Scientist: The target is a radical SAM core domain-containing protein: QILLKLEDNRLVETVGIPVDDRGTPRLTACVSSQVGCPLRCSFCATGKGGFARNLKGHEIVEQVLAIEESFKHRVTNVVFMGMGEPMLNLKAVLEAHQCLNKELKIGQRMMTISTVGVPNTISKLASHKLQSTLAVSLHAPNQRLRETIVPSAKAYPLEALMDDCKNYFLETGRRVSFEYTLLAGINDEKAHAEELAALLHACGGGYHVNLIPYNPVEGSEYKRPYRKAIQAFVDALESRKITVSVRQTRGLDANAACGQLRNEFQKNPLLESSPPSEPNQLLESSTPSEPSLVPA

The starting minibinder is: QKGKDKVKRPVRLKKEAFERLAREDPAILYVYQNRDQRYEIEAIEADKEKRKYRIEIVQYEGDEVLLVILTVSASDIEFLN

Modelled complex:
């Protein structure tokens, strides 16, 4: 984790995620698009008011360069899942995307843009015909429930969001990746999976759903579903021909491989706190040993 | 393959199928782009008449695994056993 000091003395957090099981390194940079987030989040409510400004395109790119310098390794993947809502800063996000692709030679398919949904922005992004993945923070199978998890959903009804995602596919040839954090007793029941499948089929079918079992953080009232509830949700979606992906800690799946306790595996920090009303959260801030990678 | 009783069998995706699925499916695209990482695929017969298989891809990533579950045609896979 790296904390960058901008020219106006504001701070942004960026996170590098190395993945290297076989000696072929990958390094993902999770970049912020805003200083703070105007769509407010219970975990982000600090005394500083939450939102200060949009980042400029070069300030987004500088996060990737700082990650490369800190890890002494080329960044291979970029996800716009840090602080801020990318669609509220789309011009700078697109400038950064072009620079990362053309100048840093990061393939467009190695980049993911995430959003909770902002009216009129998915259609605007579609017109740019990027080859990057659009990830949408869905988190619920119906409007009523979504409003309780994603407060901005009140201003952007689920039906309109899904229609915009359908049109995104029609224009770009790429299906949206729907992100769905499973919260025990709230959105993880079989009936919810059936509603979700019906929602996706009404939108044209064939959509991918990334299920994210909730990882509790201190002070949170939300709970992770038991393994069997997760599996039943997965089975219900797959039986309706929805492509499903889910990340799990290796401890539960490693019993056949080495017999080690699952406690020896670590969770992916980027997915650890995914509250219902937020874009993907920044990882916990840490004071980096390098206070600024942009020299004065 | 047994009739009604399903047995998981290790498979690989044929190159052409892997590339085709990656063009449309973000999860498969992710697996494809990171295919130098360890991953395993098991298949279960899903529809004998239509020759469909349910496949489960497990891709290892540091302290986590990515599970991707989808249905493919028998022609998309090659059995390893």
């Amino acid at each position: 984790q790296i904390l960058l000091k901008l020219e106006d003395n504001r701070l942004v957090e960026t996170v590098g995620i190395p993945v290297d099981d076989r000696g072929t390194p990958r390094l993902t940079a999770c970049v912020s698009s805003q200083v703070g987030c105007p769509l407010r989040c219970s975990f982000c409510a600090t005394g500083k008011g939450g939102f200060a400004r949009n980042l400029k395109g070069h300030e987004i790119v500088e996060q990737v360069l700082a990650i490369e310098e800190s890890f002494k390794h080329r960044v291979t993947n970029v996800v716009f899942m840090g602080m801020g809502e990318p669609m509220l800063n789309l011009k700078a996000v697109l400038e950064a995307h072009q620079c990362l692709n053309k100048e840093l030679k990061i393939g467009q398919r190695m980049m993911t843009i995430s959003t909770v949904g902002v009216p009129n922005t998915i259609s605007k992004l579609a017109s740019h015909k990027l080859q990057s993945t659009l990830a949408v923070s869905l988190h619920a199978p119906n409007q009523r429930l979504r409003e309780t998890i994603v407060p901005s959903a009140k201003a952007y009804p689920l039906e309109a969001l899904m229609d915009d995602c359908k049109n995104y596919f029609l224009e770009t040839g790429r299906r949206v990746s729907f992100e769905y954090t499973l919260l025990a007793g709230i959105n993880d029941e079989k009936a919810h999976a059936e509603e979700l499948a019906a929602l996706l089929h009404a939108c044209g079918g064939g959509y991918h759903v990334n299920l994210i079992p909730y990882n509790p953080v201190e002070g949170s009232e939300y709970k992770r579903p038991y393994r069997k509830a997760i599996q039943a949700f997965v089975d219900a979606l797959e039986s309706r021909k929805i492509t499903v992906s889910v990340r799990q800690t290796r401890g539960l799946d490693a019993n056949a491989a080495c017999g080690q306790l699952r406690n020896e595996f670590q969770k992916n920090p980027l997915l650890e706190s995914s509250p219902p009303s937020e874009p993907n959260q920044l990882l916990e801030s840490s004071t980096p040993s390098e206070p600024s990678l942009v020299p004065a | 393959q047994k009739g009604k009783d399903k047995v998981k069998r290790p498979v690989r995706l044929k190159k052409e199928a892997f590339e085709r699925l990656a063009r449309e499916d973000p999860a498969i695209l992710y697996v494809y782009q990171n295919r130098d990482q360890r991953y395993e695929i098991e298949a279960i017969e899903a529809d004998k008449e239509k020759r469909k298989y349910r496949i489960e891809i497990v891709q290892y990533e540091g302290d986590e695994v990515l599970l991707v579950i989808l249905t493919v045609s028998a022609s998309d896979i090659e059995f390893l056993n």

Colleague: All structures and binding outcomes here are computed, not measured.

Scientist: After the binder swaps A22S and L67V, does predicted binding go down?

Colleague: No, it stays about level, so the parent sequence, our best so far, stands. In helix 1, Ser22 loses alanine's faint contact with target Arg109. In strand 4, Val67 keeps the backbone hydrogen bond to target Val246 but packs against Leu261 instead of Val246 and Gln248 as the pose shifts.

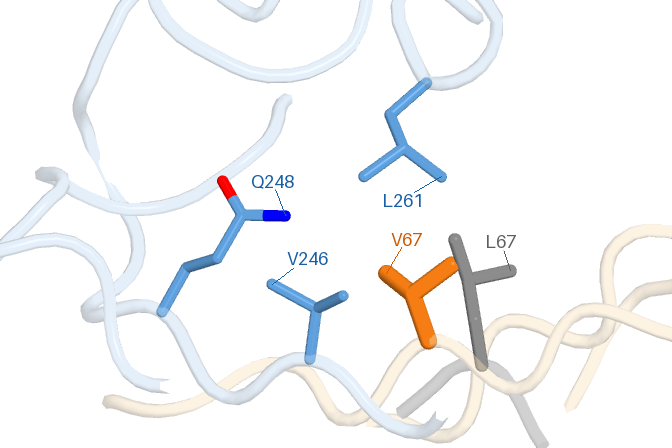
L67V near target Val246, Gln248 and Leu261, with the old side chain gray, the new orange and target residues blue. In every panel, a dashed line is a polar contact in that particular model; the description keeps to bonds found in a majority of the models.

Scientist: True or false: A27M would favor binding.

Colleague: False; it is predicted to disfavor binding. Ala27 in helix 2 rests against target His208, and the mutant has no reliable pose. Methionine may be too large there.

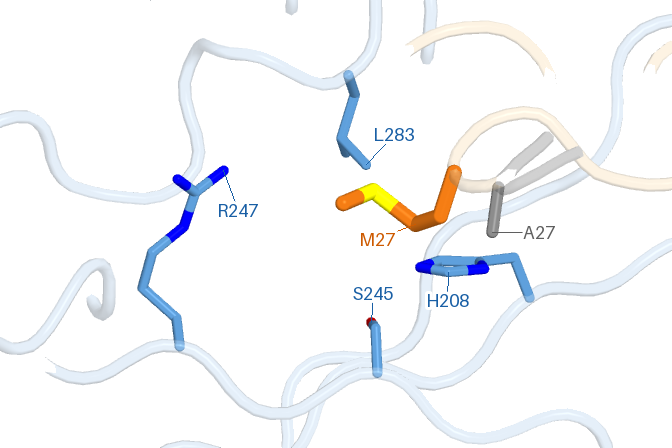
A27M near target His208, Ser245 and Arg247.

Scientist: Do A27L and I69L together tighten or loosen the modelled complex?

Colleague: They loosen it, leaving its geometry uncertain. Ile69 in strand 4 normally packs against target Val234 and Glu238. Crowding at binder position 27 could again be responsible, but neither swap is isolated.

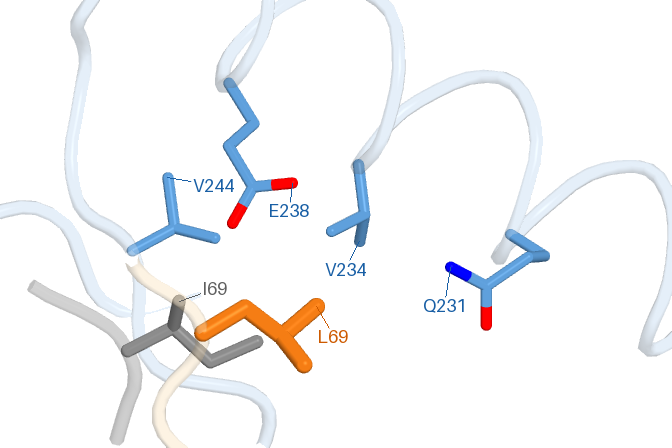
I69L near target Val234, Glu238 and Val244.

Scientist: True or false: the I69Y mutant binds less tightly than the parent sequence.

Colleague: False; it is predicted to bind more tightly, and we keep it. Tyr69 retains the packing on target Val234 and Glu238 and the backbone bond to Val244, and now packs against Val244 too. The broader ring seems to cover this partly nonpolar patch better, although binder Asp25 loses its hydrogen bond to target Thr243.

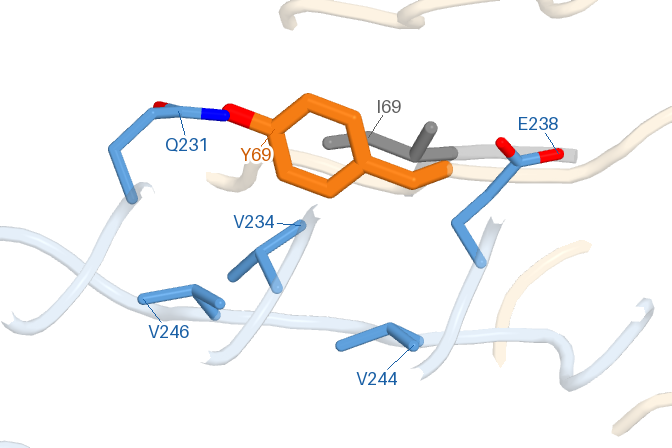
I69Y near target Val234, Glu238 and Val244.

Scientist: Would A22E bind weaker or stronger?

Colleague: Much weaker, the prediction says, with no dependable pose. Binder Ala22 only grazes target Arg109 and Arg174. Glutamate might seem suited to those arginines, so the contacts don't explain the loss.

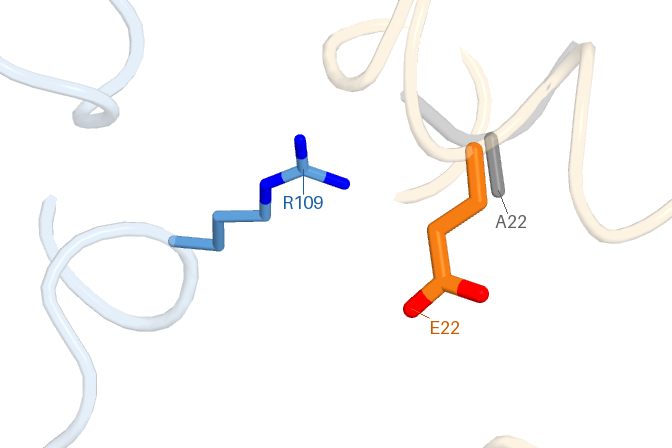
A22E laid onto the earlier pose, near target Arg109.

Scientist: After Q37I, does predicted binding go down?

Colleague: Yes, it does. This binder loop residue moves from target Asp21 to Val19 and Arg26. The pose shifts, and binder Glu24 loses its backbone bond to target Arg175, which may outweigh the new packing.

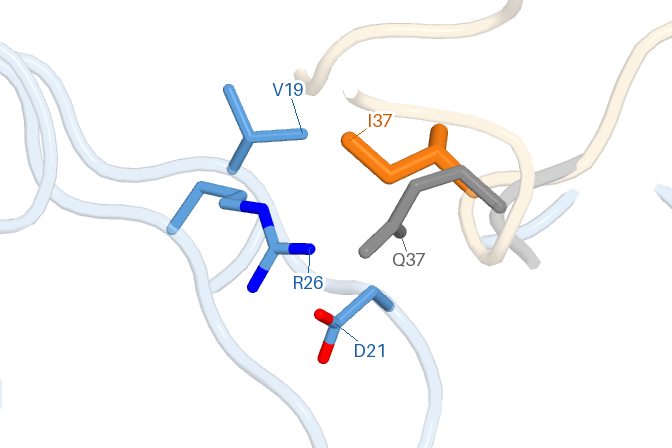
Q37I near target Val19, Asp21 and Arg26, with the old binder laid onto the new pose.

Scientist: True or false: P26W would favor binding.

Colleague: False; computed binding weakens. Pro26 in helix 2 fits against target Thr133 and Ser177, whereas tryptophan lies on Arg175 and His208. Its bulk probably displaces the binder, and the backbone bond to target Arg175 again disappears.

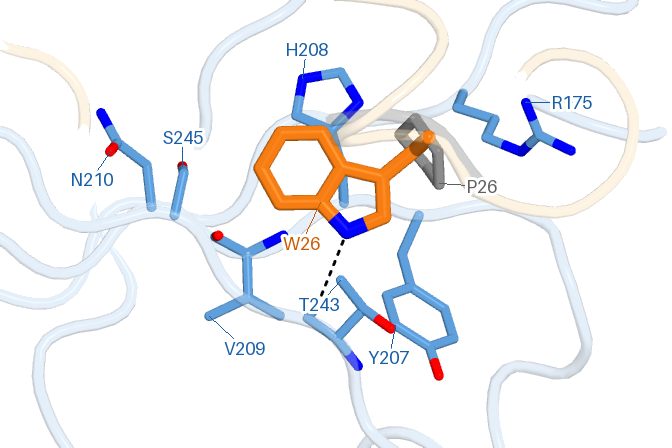
P26W near target Arg175 and His208, with the old binder laid onto the new pose.

Scientist: Does T71Y tighten or loosen the modelled complex?

Colleague: It loosens it greatly. Thr71 in strand 4 hydrogen-bonds to target Glu238 through both backbone and side chain, and touches Lys241. Tyrosine probably cannot put its hydroxyl in the same place, though there is no trustworthy pose to check.

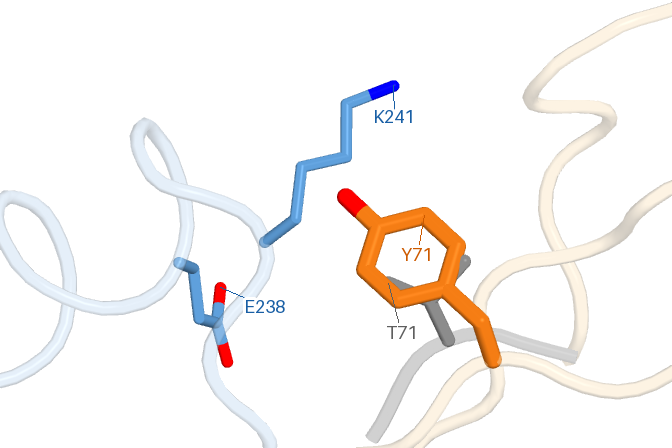
T71Y near target Glu238 and Lys241.

Scientist: True or false: the mutant with E64M and Y69I binds less tightly.

Colleague: True, far less tightly in the prediction, with no settled pose. Glu64 in strand 4 only brushes target Arg247, Gln248 and Thr249. Undoing Tyr69 presumably costs packing, and losing a negative charge near the arginine may add to that.

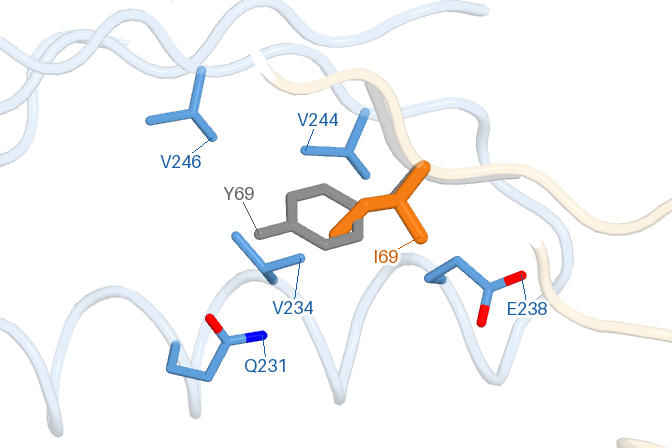
Y69I laid onto the earlier pose, near target Val234, Glu238 and Val244.

Scientist: Would Y30F with E64R bind weaker or stronger?

Colleague: Much weaker is the prediction, and the binder cannot be placed reliably. Tyr30 in helix 2, lightly touching target Arg26, loses its hydroxyl, while Arg64 brings positive charge near target Arg247. Either could hurt.

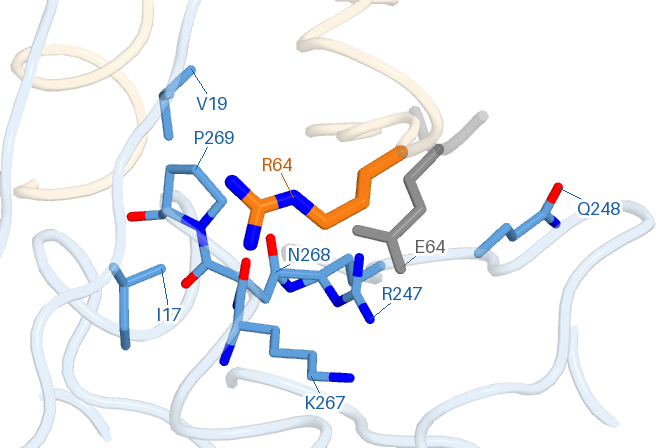
E64R laid onto the earlier pose, near target Arg247 and Gln248.

Scientist: After V65P and L70M, does predicted binding go down?

Colleague: Yes, sharply, and no clear pose emerges. In strand 4, Leu70 touches target Thr243, while Val65 packs against target Gln248 and pairs with its backbone. Proline lacks the amide hydrogen used in strand pairing, though this mutant alone cannot assign blame.

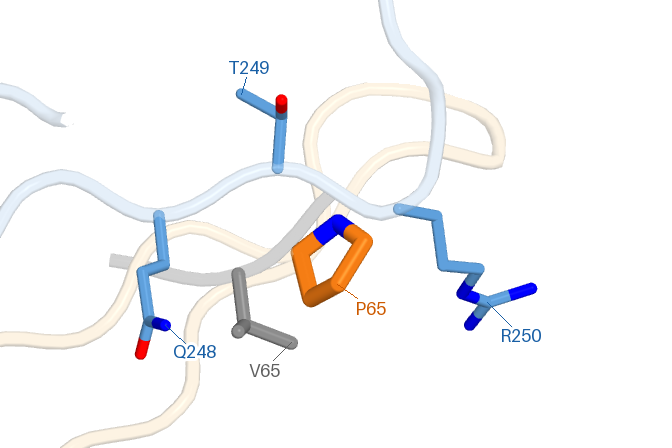
V65P near target Gln248, Thr249 and Arg250.

Scientist: True or false: L70M alone would favor binding.

Colleague: True, as modelled, and it joins the parent sequence. That points to proline as the previous problem. Met70 lies against target Thr243 just as leucine does, and a few contacts elsewhere vanish, so the contacts leave the gain unexplained.

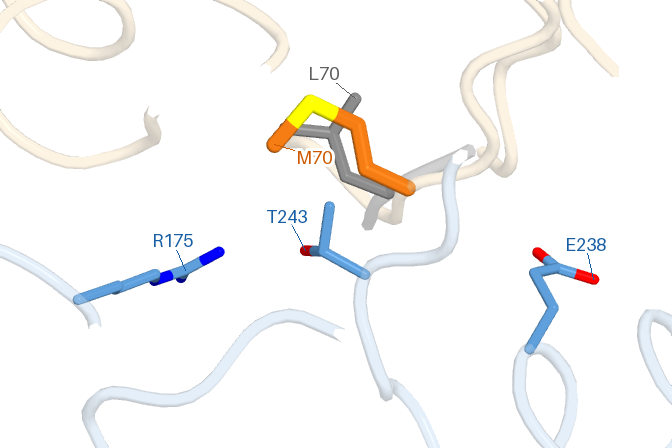
L70M near target Arg175, Glu238 and Thr243.

Scientist: Does D63Y tighten or loosen the modelled complex?

Colleague: It loosens it considerably. This binder loop position keeps its backbone bond to target Arg250 and adds packing on Thr249. But the pose shifts, and binder Arg23 and Glu24 lose their backbone bonds to target Arg174 and Arg175. Accommodating the ring apparently costs contacts elsewhere.

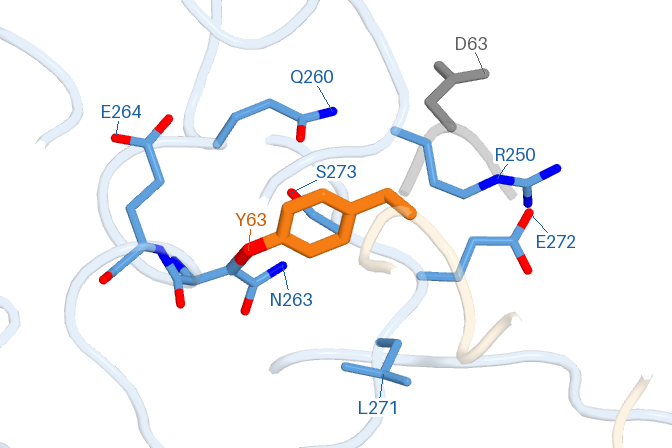
D63Y near target Arg250, Gln260 and Asn263.

Scientist: True or false: D63E binds less tightly than the parent sequence.

Colleague: False; predicted binding is roughly equal, so Asp63 stays. Glutamate preserves both the negative charge and the backbone bond to target Arg250, which may be why it is tolerated.

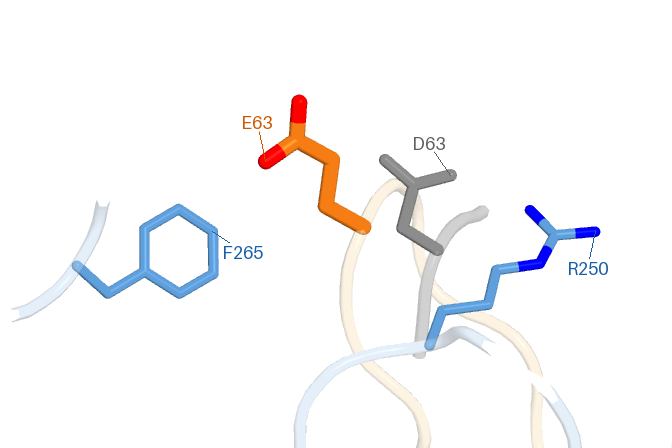
D63E near target Arg250 and Phe265.

Scientist: Would P26S with Y69I bind weaker or stronger?

Colleague: Far weaker, by prediction, without a credible pose. The binder gives up the proline ring against target Thr133, Ser177 and His208, and the tyrosine ring against Val244. Both losses may matter.

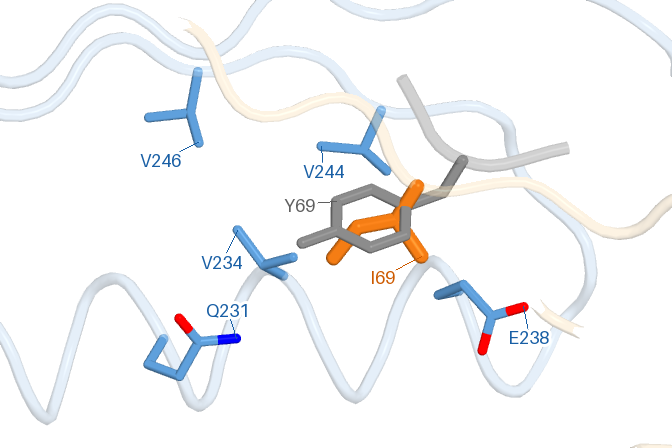
Y69I near target Val234, Glu238 and Val244.

Scientist: After E24L and L29D, does predicted binding go down?

Colleague: No, it rises substantially, and both swaps are kept. Leu24 in helix 1 retains the backbone bond to target Arg175 and adds packing against Phe169 and Arg175. In helix 2, Leu29 merely leans on target Arg109, whereas Asp29 forms salt bridges with Arg109 and Arg174. A nonpolar side chain now meets an aromatic ring and an acid meets positive charges, though their contributions cannot be separated.

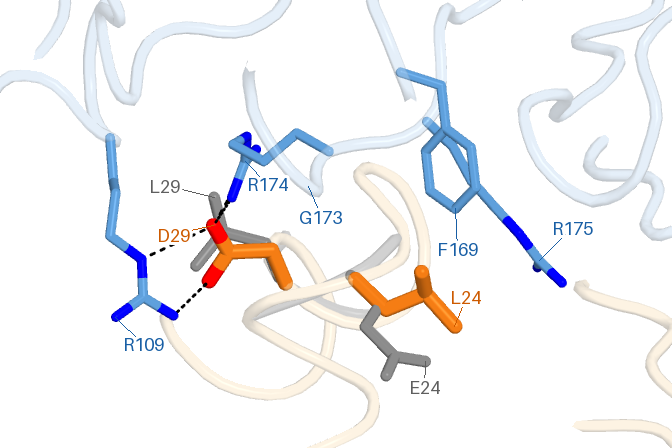
E24L and L29D near target Arg109, Phe169, Arg174 and Arg175.

Scientist: True or false: D25Q would favor binding.

Colleague: False; it is expected to disfavor binding strongly. Asp25, in a binder loop, forms a salt bridge with target Arg175 and a hydrogen bond with His208. Neutral glutamine trades these for a bond to the backbone of target Gly206. Binder Leu24 and Pro26 also lose packing, suggesting that aspartate anchors this stretch.

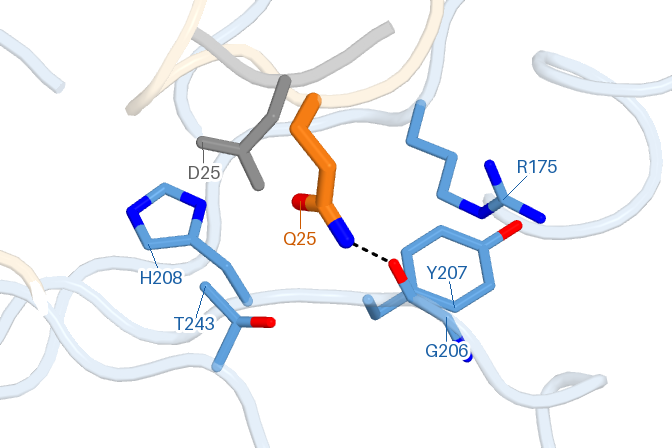
D25Q near target Arg175, Gly206 and His208.

Scientist: Which design is best overall?

Colleague: The one carrying E24L, L29D, I69Y and L70M, predicted to bind far better than the start: QKGKDKVKRPVRLKKEAFERLARLDPAIDYVYQNRDQRYEIEAIEADKEKRKYRIEIVQYEGDEVLLVYMTVSASDIEFLN

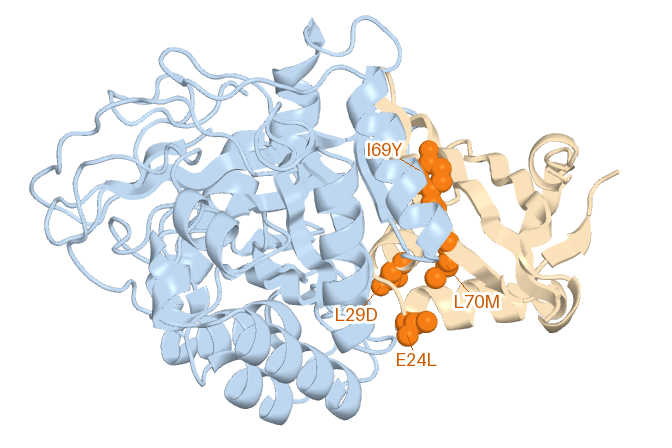
The final complex, with the target pale blue, the binder pale orange and side chains that differ from the start as orange spheres.

Scientist: What does this target want from a binder?

Colleague: The predictions favor two anchoring regions. In one, binder positions 63, 65, 67 and 69 pair with the backbone of target Arg250, Gln248, Val246 and Val244. Tyrosine is preferred at 69, over target Val234 and Val244, along with methionine at 70 and an acid at 63.

The other meets an arginine-rich surface. It favors aspartate at binder position 25, compact Pro26 and Ala27 against target His208, and, as a pair, nonpolar Leu24 beside target Phe169 and acidic Asp29 beside target Arg109 and Arg174.

The predictions argue against proline in the paired strand, bulky side chains at binder positions 26, 27, 63 and 71, isoleucine at 37, and losing the charge at 25. Acids also need the right placement, since glutamate at 22 fares poorly despite the nearby arginines.